Substitutions in a nanobody modelled against a RelE/ParE family toxin

The starting design is a 125-residue nanobody (VHH), modelled with its three CDR loops against a strand and neighbouring helices of its target, a type II toxin-antitoxin system RelE/ParE family toxin from Phenylobacterium aquaticum. All structures and binding effects described here are computed, and none has been measured.

Target sequence: MRVRFTRRAFNDLMAQVDWLEQFSPDAARRASQSIQDTLAWLADYPLAAPRVDADHRDVAVRFGRDGFFIRYRIDREDLVVVRVFHGRQAR

Starting nanobody sequence: QVQLVESGGGSVQAGGSLRLSCVASGDIDVVNGMGWFRQAPGKEREGVAALIIVRGRTYYADSVKGRFTVSLDNAKNTVYLQMNSLKPEDTALYYCAAGSPAFGNPLSPSAYDYWGQGTQVTVSA

Predicted complex (target, then binder):
């Protein structure tokens, strides 16, 4: 499947990476890689993550102590990322 | 489905200016970055300028820094390329591209999902 980002999801991602960059450029690079690797795998197995409602699923991204969750939907041939949460964020 | 339509190409003499426009339509919620690329005959397509919509970050090829400016009218879903101090080596077919350059170089063609048909820029000595 092809991975797409909504504007909200892209903003979520940029905010997470920018925050990490200010703290540790190496952590920002590793977080970006972990998210990219998870989405690459998920594009081949789009139904692997559990549903959170009728249209959305959350996949966990392992990174540091808290990690991230990616909320996505499937739209025909597109895997559309709608949110990127830090692991401690309310969902 | 995102459609991109370029305009503003033409012929100018060296030292002249042109302004390219690219209008995006369709499913624009999945457009997070827009870029300008160019291809001269017999050469690879190369990144010229790019803009990340979130935070308004811009990127330029070294060959155009200080001469070209990329900008966005978000209300019109239109990206512009202002080209000043044009040189014969700027002669190329210029393409607009759109996508979500989340993980790669914003000046890489592989960072983009949607492409326009191109508009010709010709700079005479």
């Amino acid at each position: 499947m092809r991975v797409r980002f909504t504007r909200r999801a892209f903003n979520d991602l940029m905010a997470q990476v920018d925050w990490l960059e200010q703290f540790s450029p190496d952590a920002a690079r590793r977080a970006s890689q972990s998210i990219q690797d998870t989405l690459a795998w998920l594009a081949d197995y789009p139904l692997a993550a559990p549903r959170v409602d009728a249209d959305h699923r959350d996949v966990a991204v392992r990174f540091g102590r808290d990690g991230f969750f990616i909320r996505y939907r499937i739209d025909r041939e597109d895997l559309v990322v709608v949110r990127v949460f830090h692991g401690r964020q309310a969902r | 489905q995102v459609q991109l339509v370029e305009s503003g190409g033409g012929s100018v003499q060296a030292g002249g200016s042109l302004r390219l426009s690219c209008v995006a339509s369709g499913d624009i919620d999945v457009v997070n970055g827009m870029g300008w690329f160019r291809q001269a005959p017999g050469k690879e397509r190369e990144g010229v300028a790019a803009l990340i919509i979130v935070r308004g970050r811009t990127y330029y090829a070294d060959s155009v820094k200080g001469r070209f400016t990329v900008s966005l009218d978000n209300a019109k879903n239109t990206v512009y390329l202002q080209m000043n101090s044009l040189k014969p080596e700027d002669t190329a077919l210029y393409y607009c591209a759109a996508g979500s350059p989340a993980f790669g170089n914003p000046l890489s063609p592989s960072a983009y999902d949607y492409w326009g048909q191109g508009t010709q820029v010709t700079v005479s000595a």

Numbering is sequential along each chain, not by an antibody scheme. CDR1 lies along target residues R4 to R7 and reaches F10. CDR2 meets the helix bearing target R7, F10 and N11, and binder R55 and R57 form salt bridges with target D18. CDR3 covers target F5 and F10, extends to the helix bearing I35 and Q36, and also contacts R4. Each variant is made from, and compared with, the best design so far, called the incumbent. Substitutions are always in the binder.

1. I52A/V54H alters CDR2, where I52 rests against target F10 and V54 against target N11. The result is a large predicted loss. No reliable pose emerges, so the new contacts are unknown. Alanine may leave F10 poorly covered, but the effect cannot be separated from that of the histidine.

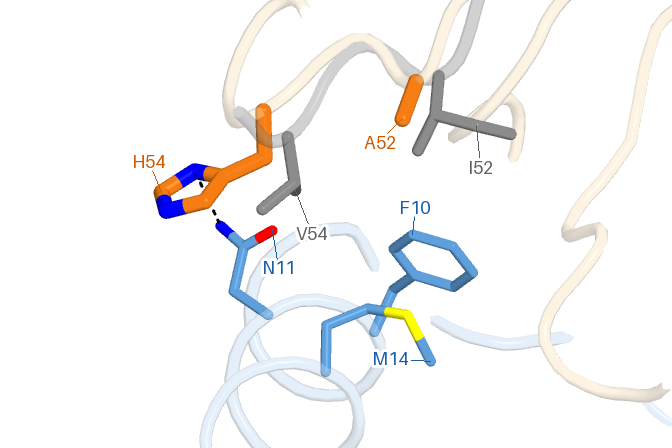
I52A/V54H near target F10, N11 and M14, with old side chains in gray, new ones in orange and target residues in blue. Each close-up shows one of several predicted models, with close polar atoms joined by dashes; the discussion ignores those that don't recur across predictions.

2. V54Y/F103L replaces the valine beside target N11 and a CDR3 phenylalanine that contacts target F5, L13, I35, Q36 and L39. The modelled interface improves, and this variant becomes the incumbent. Y54 lies across target F10, N11 and M14 and hydrogen-bonds to D18. L103 touches target L13, S32 and Q36, with a backbone hydrogen bond to Q36. Elsewhere, binder N32 gains a hydrogen bond to target R7 as binder N74 loses one. Tyrosine's broad ring and polar tip plausibly suit this partly hydrophobic helix face, although either substitution could contribute.

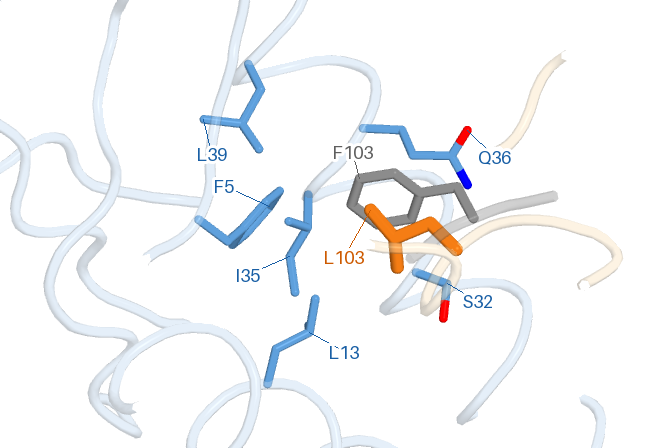
F103L with target F5, L13, S32, I35, Q36 and L39.

3. In N32D/L103M, the CDR1 residue replaced is an asparagine that hydrogen-bonds to target R7 and the F5 backbone and lies against F10. L103 contacts target L13, S32 and Q36. Predicted affinity falls sharply, and the model finds no convincing placement. Aspartate lacks asparagine's side-chain hydrogen-bond donor and could bury a charge, though the methionine may share responsibility.

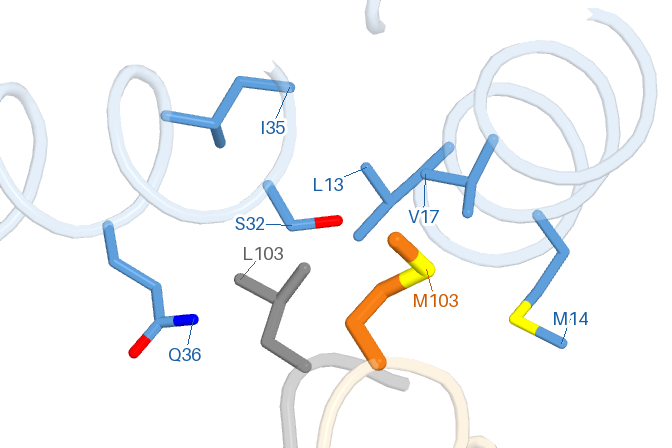
L103M, with the variant laid onto the earlier design's pose, near target L13, M14, V17, S32, I35 and Q36.

4. L103Q/D113Y changes the same leucine and a CDR3 aspartate that forms a salt bridge with target R4. The pair is predicted to be severely damaging, and the binding mode becomes uncertain. Removing the charge opposite R4 and placing a polar amide near target L13 are both possible causes.

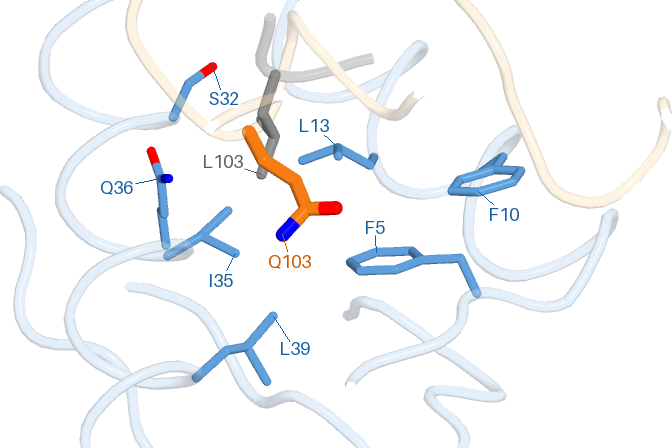
L103Q among target F5, F10, L13, S32, I35, Q36 and L39.

5. N32D/D113E replaces the asparagine bonded to target F5 and R7 and lengthens the acidic partner of target R4. The modelled interface deteriorates greatly, leaving no dependable pose. Because glutamate keeps the charge and N32D recurs from variant 3, suspicion falls on N32D, although it is not tested alone.

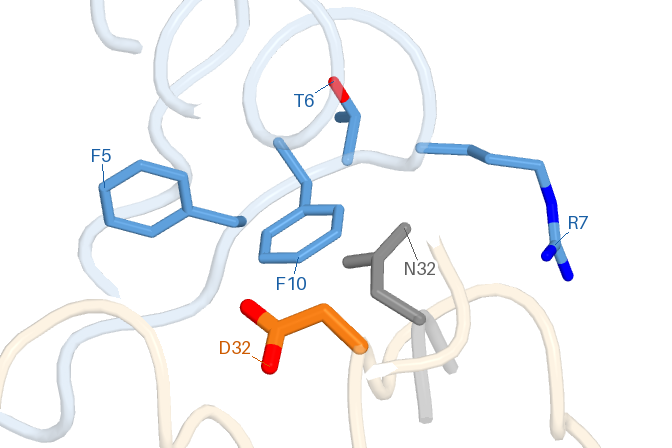
N32D beside target F5, T6, R7 and F10.

6. Y54N replaces only the tyrosine that covers target F10, N11 and M14 and bonds to D18. A large predicted loss follows. N54 merely grazes target R7 and N11, and binder N32 loses its hydrogen bond to R7, although binder R55 now touches target M14. Asparagine is probably too short and polar to cover the helix or reach D18.

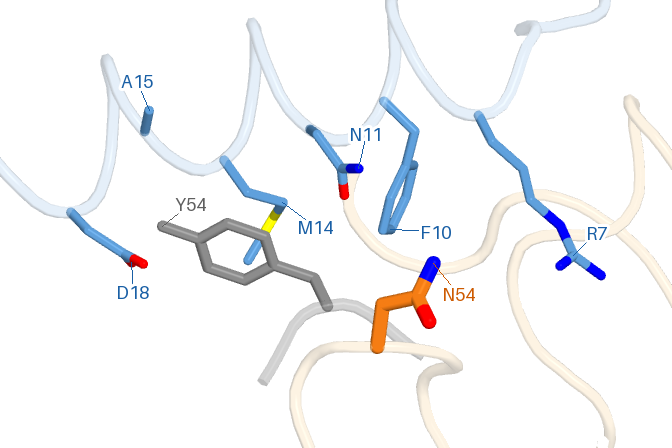
Y54N with target R7, F10, N11, M14, A15 and D18.

7. Y54W/Y114I changes that tyrosine together with CDR3 Y114, which lies against target R4 and hydrogen-bonds to it. Predicted affinity falls. W54 keeps a hydrogen bond to target D18 and contacts N11, M14 and A15, but no longer F10. I114 touches R4 without a hydrogen bond. The larger ring may sit less well on the helix, or the cost may arise at position 114.

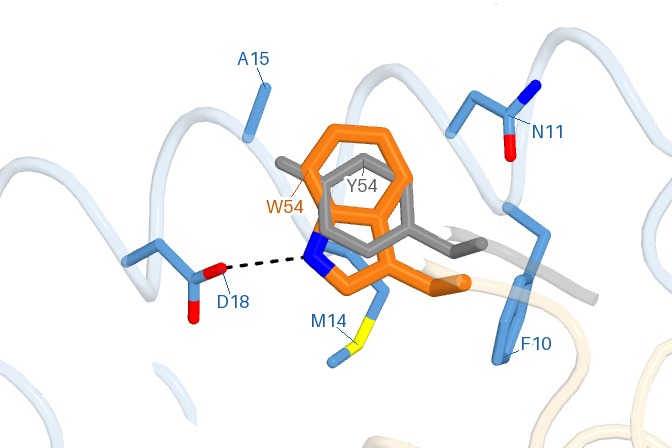
Y54W with target F10, N11, M14, A15 and D18.

8. D29Q/S100F involves CDR1 D29, which touches target T6 and makes a backbone-to-backbone hydrogen bond with R7, and CDR3 S100, which sits against target F5 and F10. The predicted loss is large, and no trustworthy complex is obtained. A phenyl ring may not fit where serine does, but an effect of D29Q cannot be excluded.

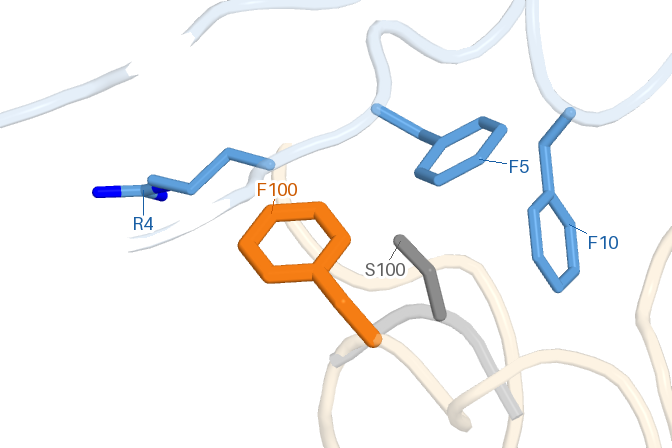
S100F near target R4, F5 and F10.

9. S100N changes the serine against target F5 and F10 on its own. It is predicted to be strongly damaging. N100 still touches both rings, while binder D29 loses target T6 and binder L103 trades target S32 for F5. These modest shifts do not fully explain the outcome. The site may be too tight for an amide, or leave its polar groups unsatisfied.

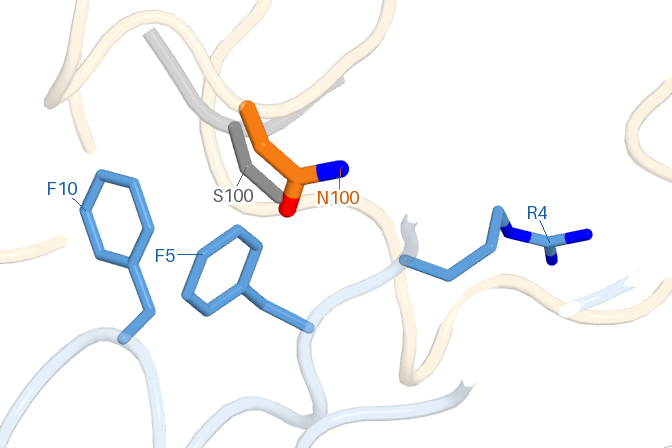
S100N near target R4, F5 and F10.

10. Y114L replaces the tyrosine that lies against and bonds to target R4. The modelled interface deteriorates. L114 hardly reaches R4, and binder V30 loses contact with target F5. The branched side chain appears to cover the arginine poorly, which may loosen the fit along the strand.

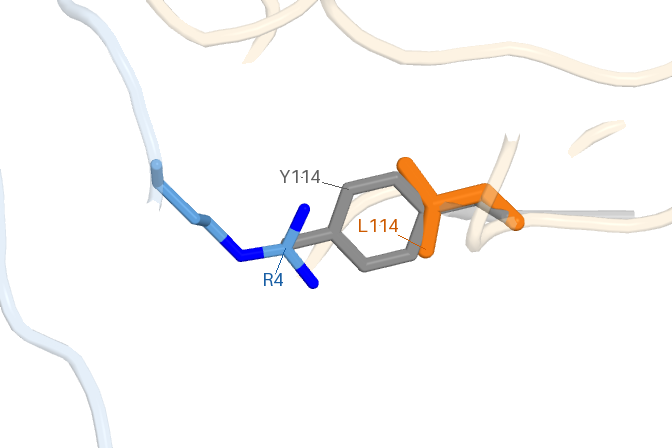
Y114L beside target R4.

11. A102F enlarges a CDR3 alanine that touches target F10 and M14 in the incumbent. This gives a predicted gain, and the substitution is carried forward. F102 contacts target F5, F10 and L13, and binder Y54 gains contact with target A15. Binder L103 gives up target L13 and its backbone hydrogen bond to Q36. The new ring probably fills hydrophobic space between strand and helix well enough to outweigh those losses.

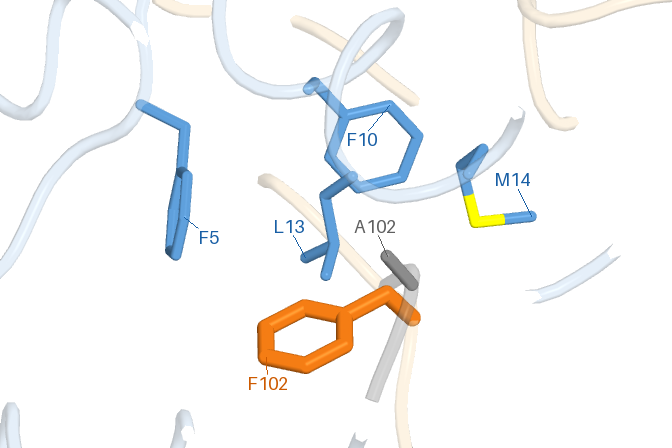
A102F with target F5, F10, L13 and M14.

12. N32R/L103I replaces the asparagine bonded to target R7 and the F5 backbone, along with the leucine now resting on target S32 and Q36. Predicted affinity falls steeply, with no well-defined pose. A long, positive side chain could crowd the site and repel target R7, while the contribution of isoleucine is unresolved.

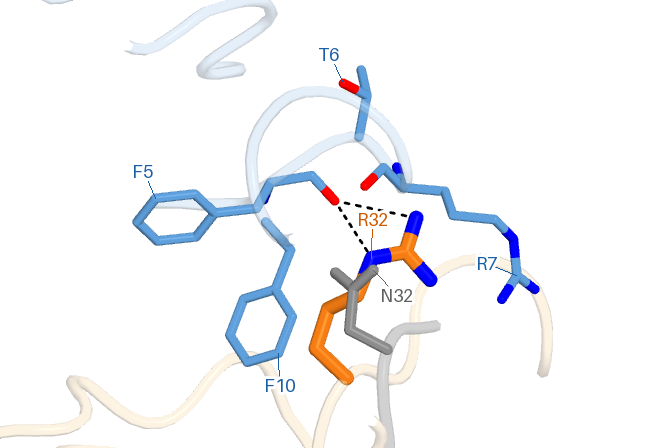
N32R beside target F5, T6, R7 and F10.

13. I53D puts an acid in place of the CDR2 isoleucine that lies against target R7. The modelled interface deteriorates markedly. D53 does form a salt bridge with R7, but binder D29 loses its contact with target T6 and its backbone bond to R7, and binder Y54 loses target F10. The new charge pair seems to disturb the surrounding fit by more than it repays.

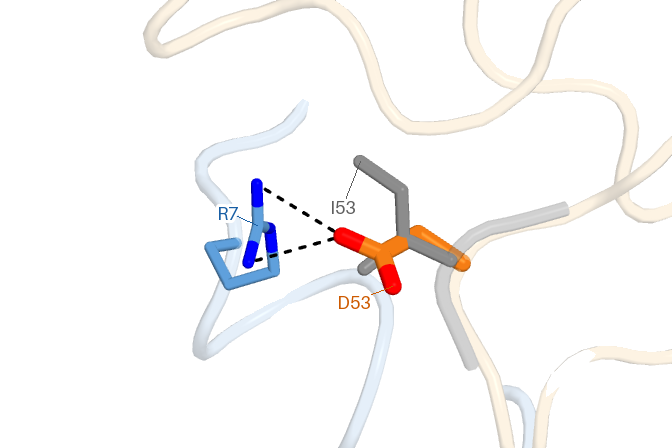
I53D beside target R7.

14. N32Q/S100P lengthens the amide bonded to target F5 and R7 and replaces the serine against target F5 and F10. The combination brings a large predicted loss and cannot be placed with confidence. Glutamine may overshoot its hydrogen-bond partners, and proline may distort CDR3; either could be sufficient.

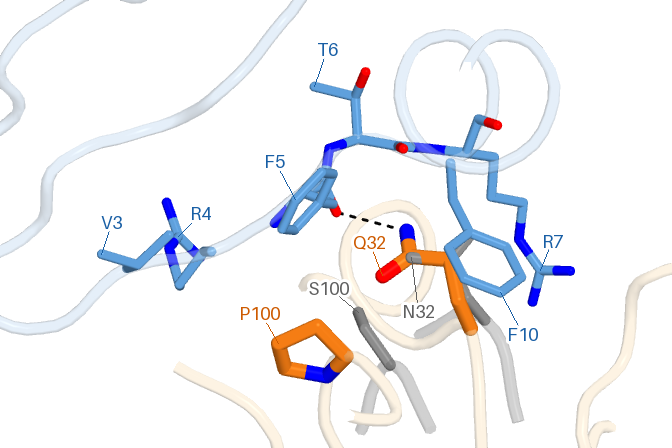
N32Q/S100P with target V3, R4, F5, T6, R7 and F10.

15. I28T/Y114M changes a CDR1 isoleucine that only brushes target R7 and the tyrosine hydrogen-bonded to target R4. The pair is predicted to be advantageous, and both substitutions enter the incumbent. T28 remains peripheral. M114 lies against R4, and binder D113 keeps its salt bridge to R4 while losing its packing contact. The tyrosine's hydrogen bond therefore appears dispensable. Flexible methionine may follow the arginine side chain better than leucine or isoleucine, but the contacts do not clearly explain the gain, and I28T may contribute.

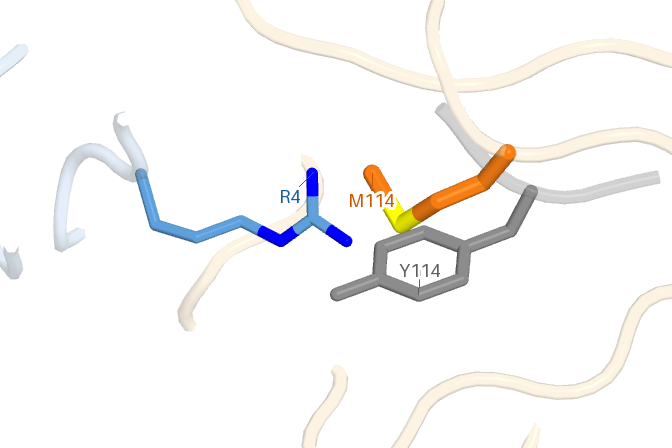
Y114M beside target R4.

16. Y54V/L103H restores the original valine in place of the tyrosine spanning target F10, N11, M14 and D18, and replaces the leucine now touching target S32, Q33 and Q36. The outcome is a predicted loss. H103 keeps those contacts and adds hydrogen bonds to target S32 and Q33. V54 reaches only target F10 and N11, and binder I53 loses target R7. In line with variant 6, reduced coverage at position 54 is a likely cause, though the histidine's own effect is unknown.

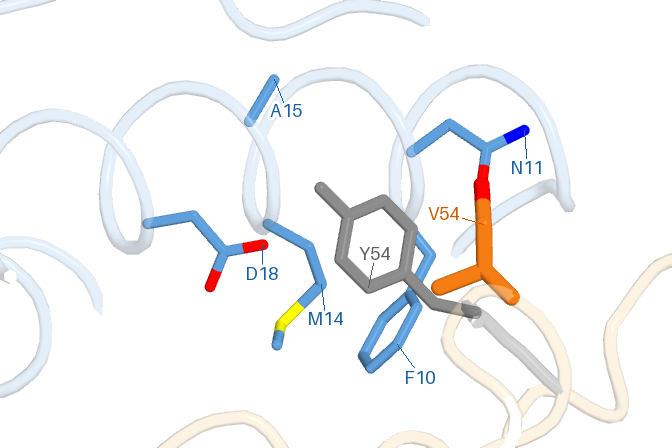
Y54V with target F10, N11, M14, A15 and D18.

17. N32S/I52P replaces the asparagine bonded to target F5 and R7 and the isoleucine against target F10. Predicted affinity falls substantially. Both new residues touch F10, but the serine makes neither of the asparagine's hydrogen bonds. Binder S100 instead bonds to the target F5 backbone, and binder N74 to R7. Binder Y54 loses target F10, binder R55 loses its salt bridge to target D18, and binder D27 comes close to the like-charged target D75. A shortened CDR1 anchor, a proline-distorted CDR2, or both could underlie this rearrangement.

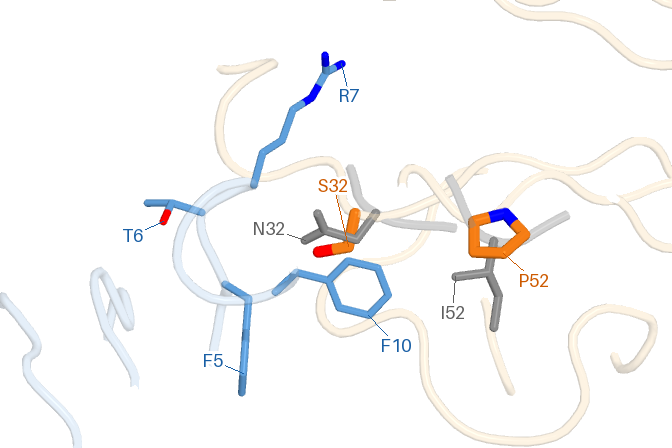
N32S/I52P with target F5, T6, R7 and F10.

The best design overall is variant 15, which carries I28T/V54Y/A102F/F103L/Y114M. It represents a large predicted gain over the starting design, and its interface is modelled with confidence.

Final nanobody sequence: QVQLVESGGGSVQAGGSLRLSCVASGDTDVVNGMGWFRQAPGKEREGVAALIIYRGRTYYADSVKGRFTVSLDNAKNTVYLQMNSLKPEDTALYYCAAGSPFLGNPLSPSAYDMWGQGTQVTVSA

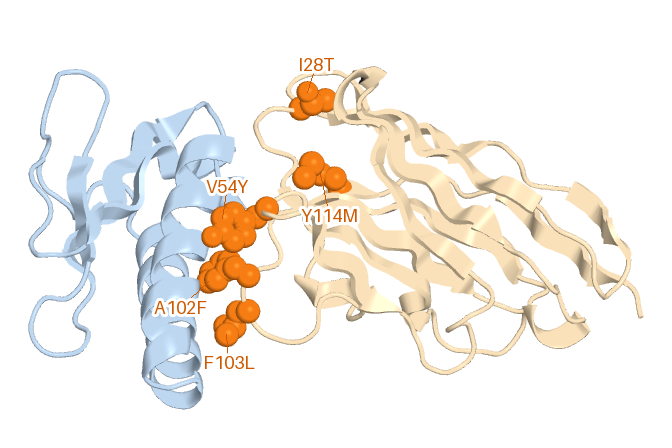
The whole final complex, with the target in pale blue, the binder in pale orange and the side chains that differ from the start as orange spheres.

Against this target, the predictions favor hydrophobic coverage of F5 and F10, surrounded by well-placed polar contacts. Phenylalanine at binder position 102 provides much of that coverage, reaching target L13, S32, I35 and Q36 as well in the final model. Tyrosine is favored at position 54, where it spans the helix and bonds to target D18. Position 100 appears to need a small residue such as serine, and position 53 favors isoleucine over an acid, even beside target R7. Binder N32, with its bonds to target F5 and R7, and I52, against F10, are best retained: every variant altering them has a large predicted loss, although each also carries another substitution.

At the margins, the favored design keeps the CDR1 backbone bonds to target R7, the salt bridges from binder R55 and R57 to target D18, and the one from binder D113 to target R4. Leucine at 103 and methionine at 114 complete the interface, though neither is shown to help on its own. The predictions argue against a short side chain at 54, extra bulk at 100, leucine at 114, and new salt bridges or hydrogen bonds that come at the expense of existing packing.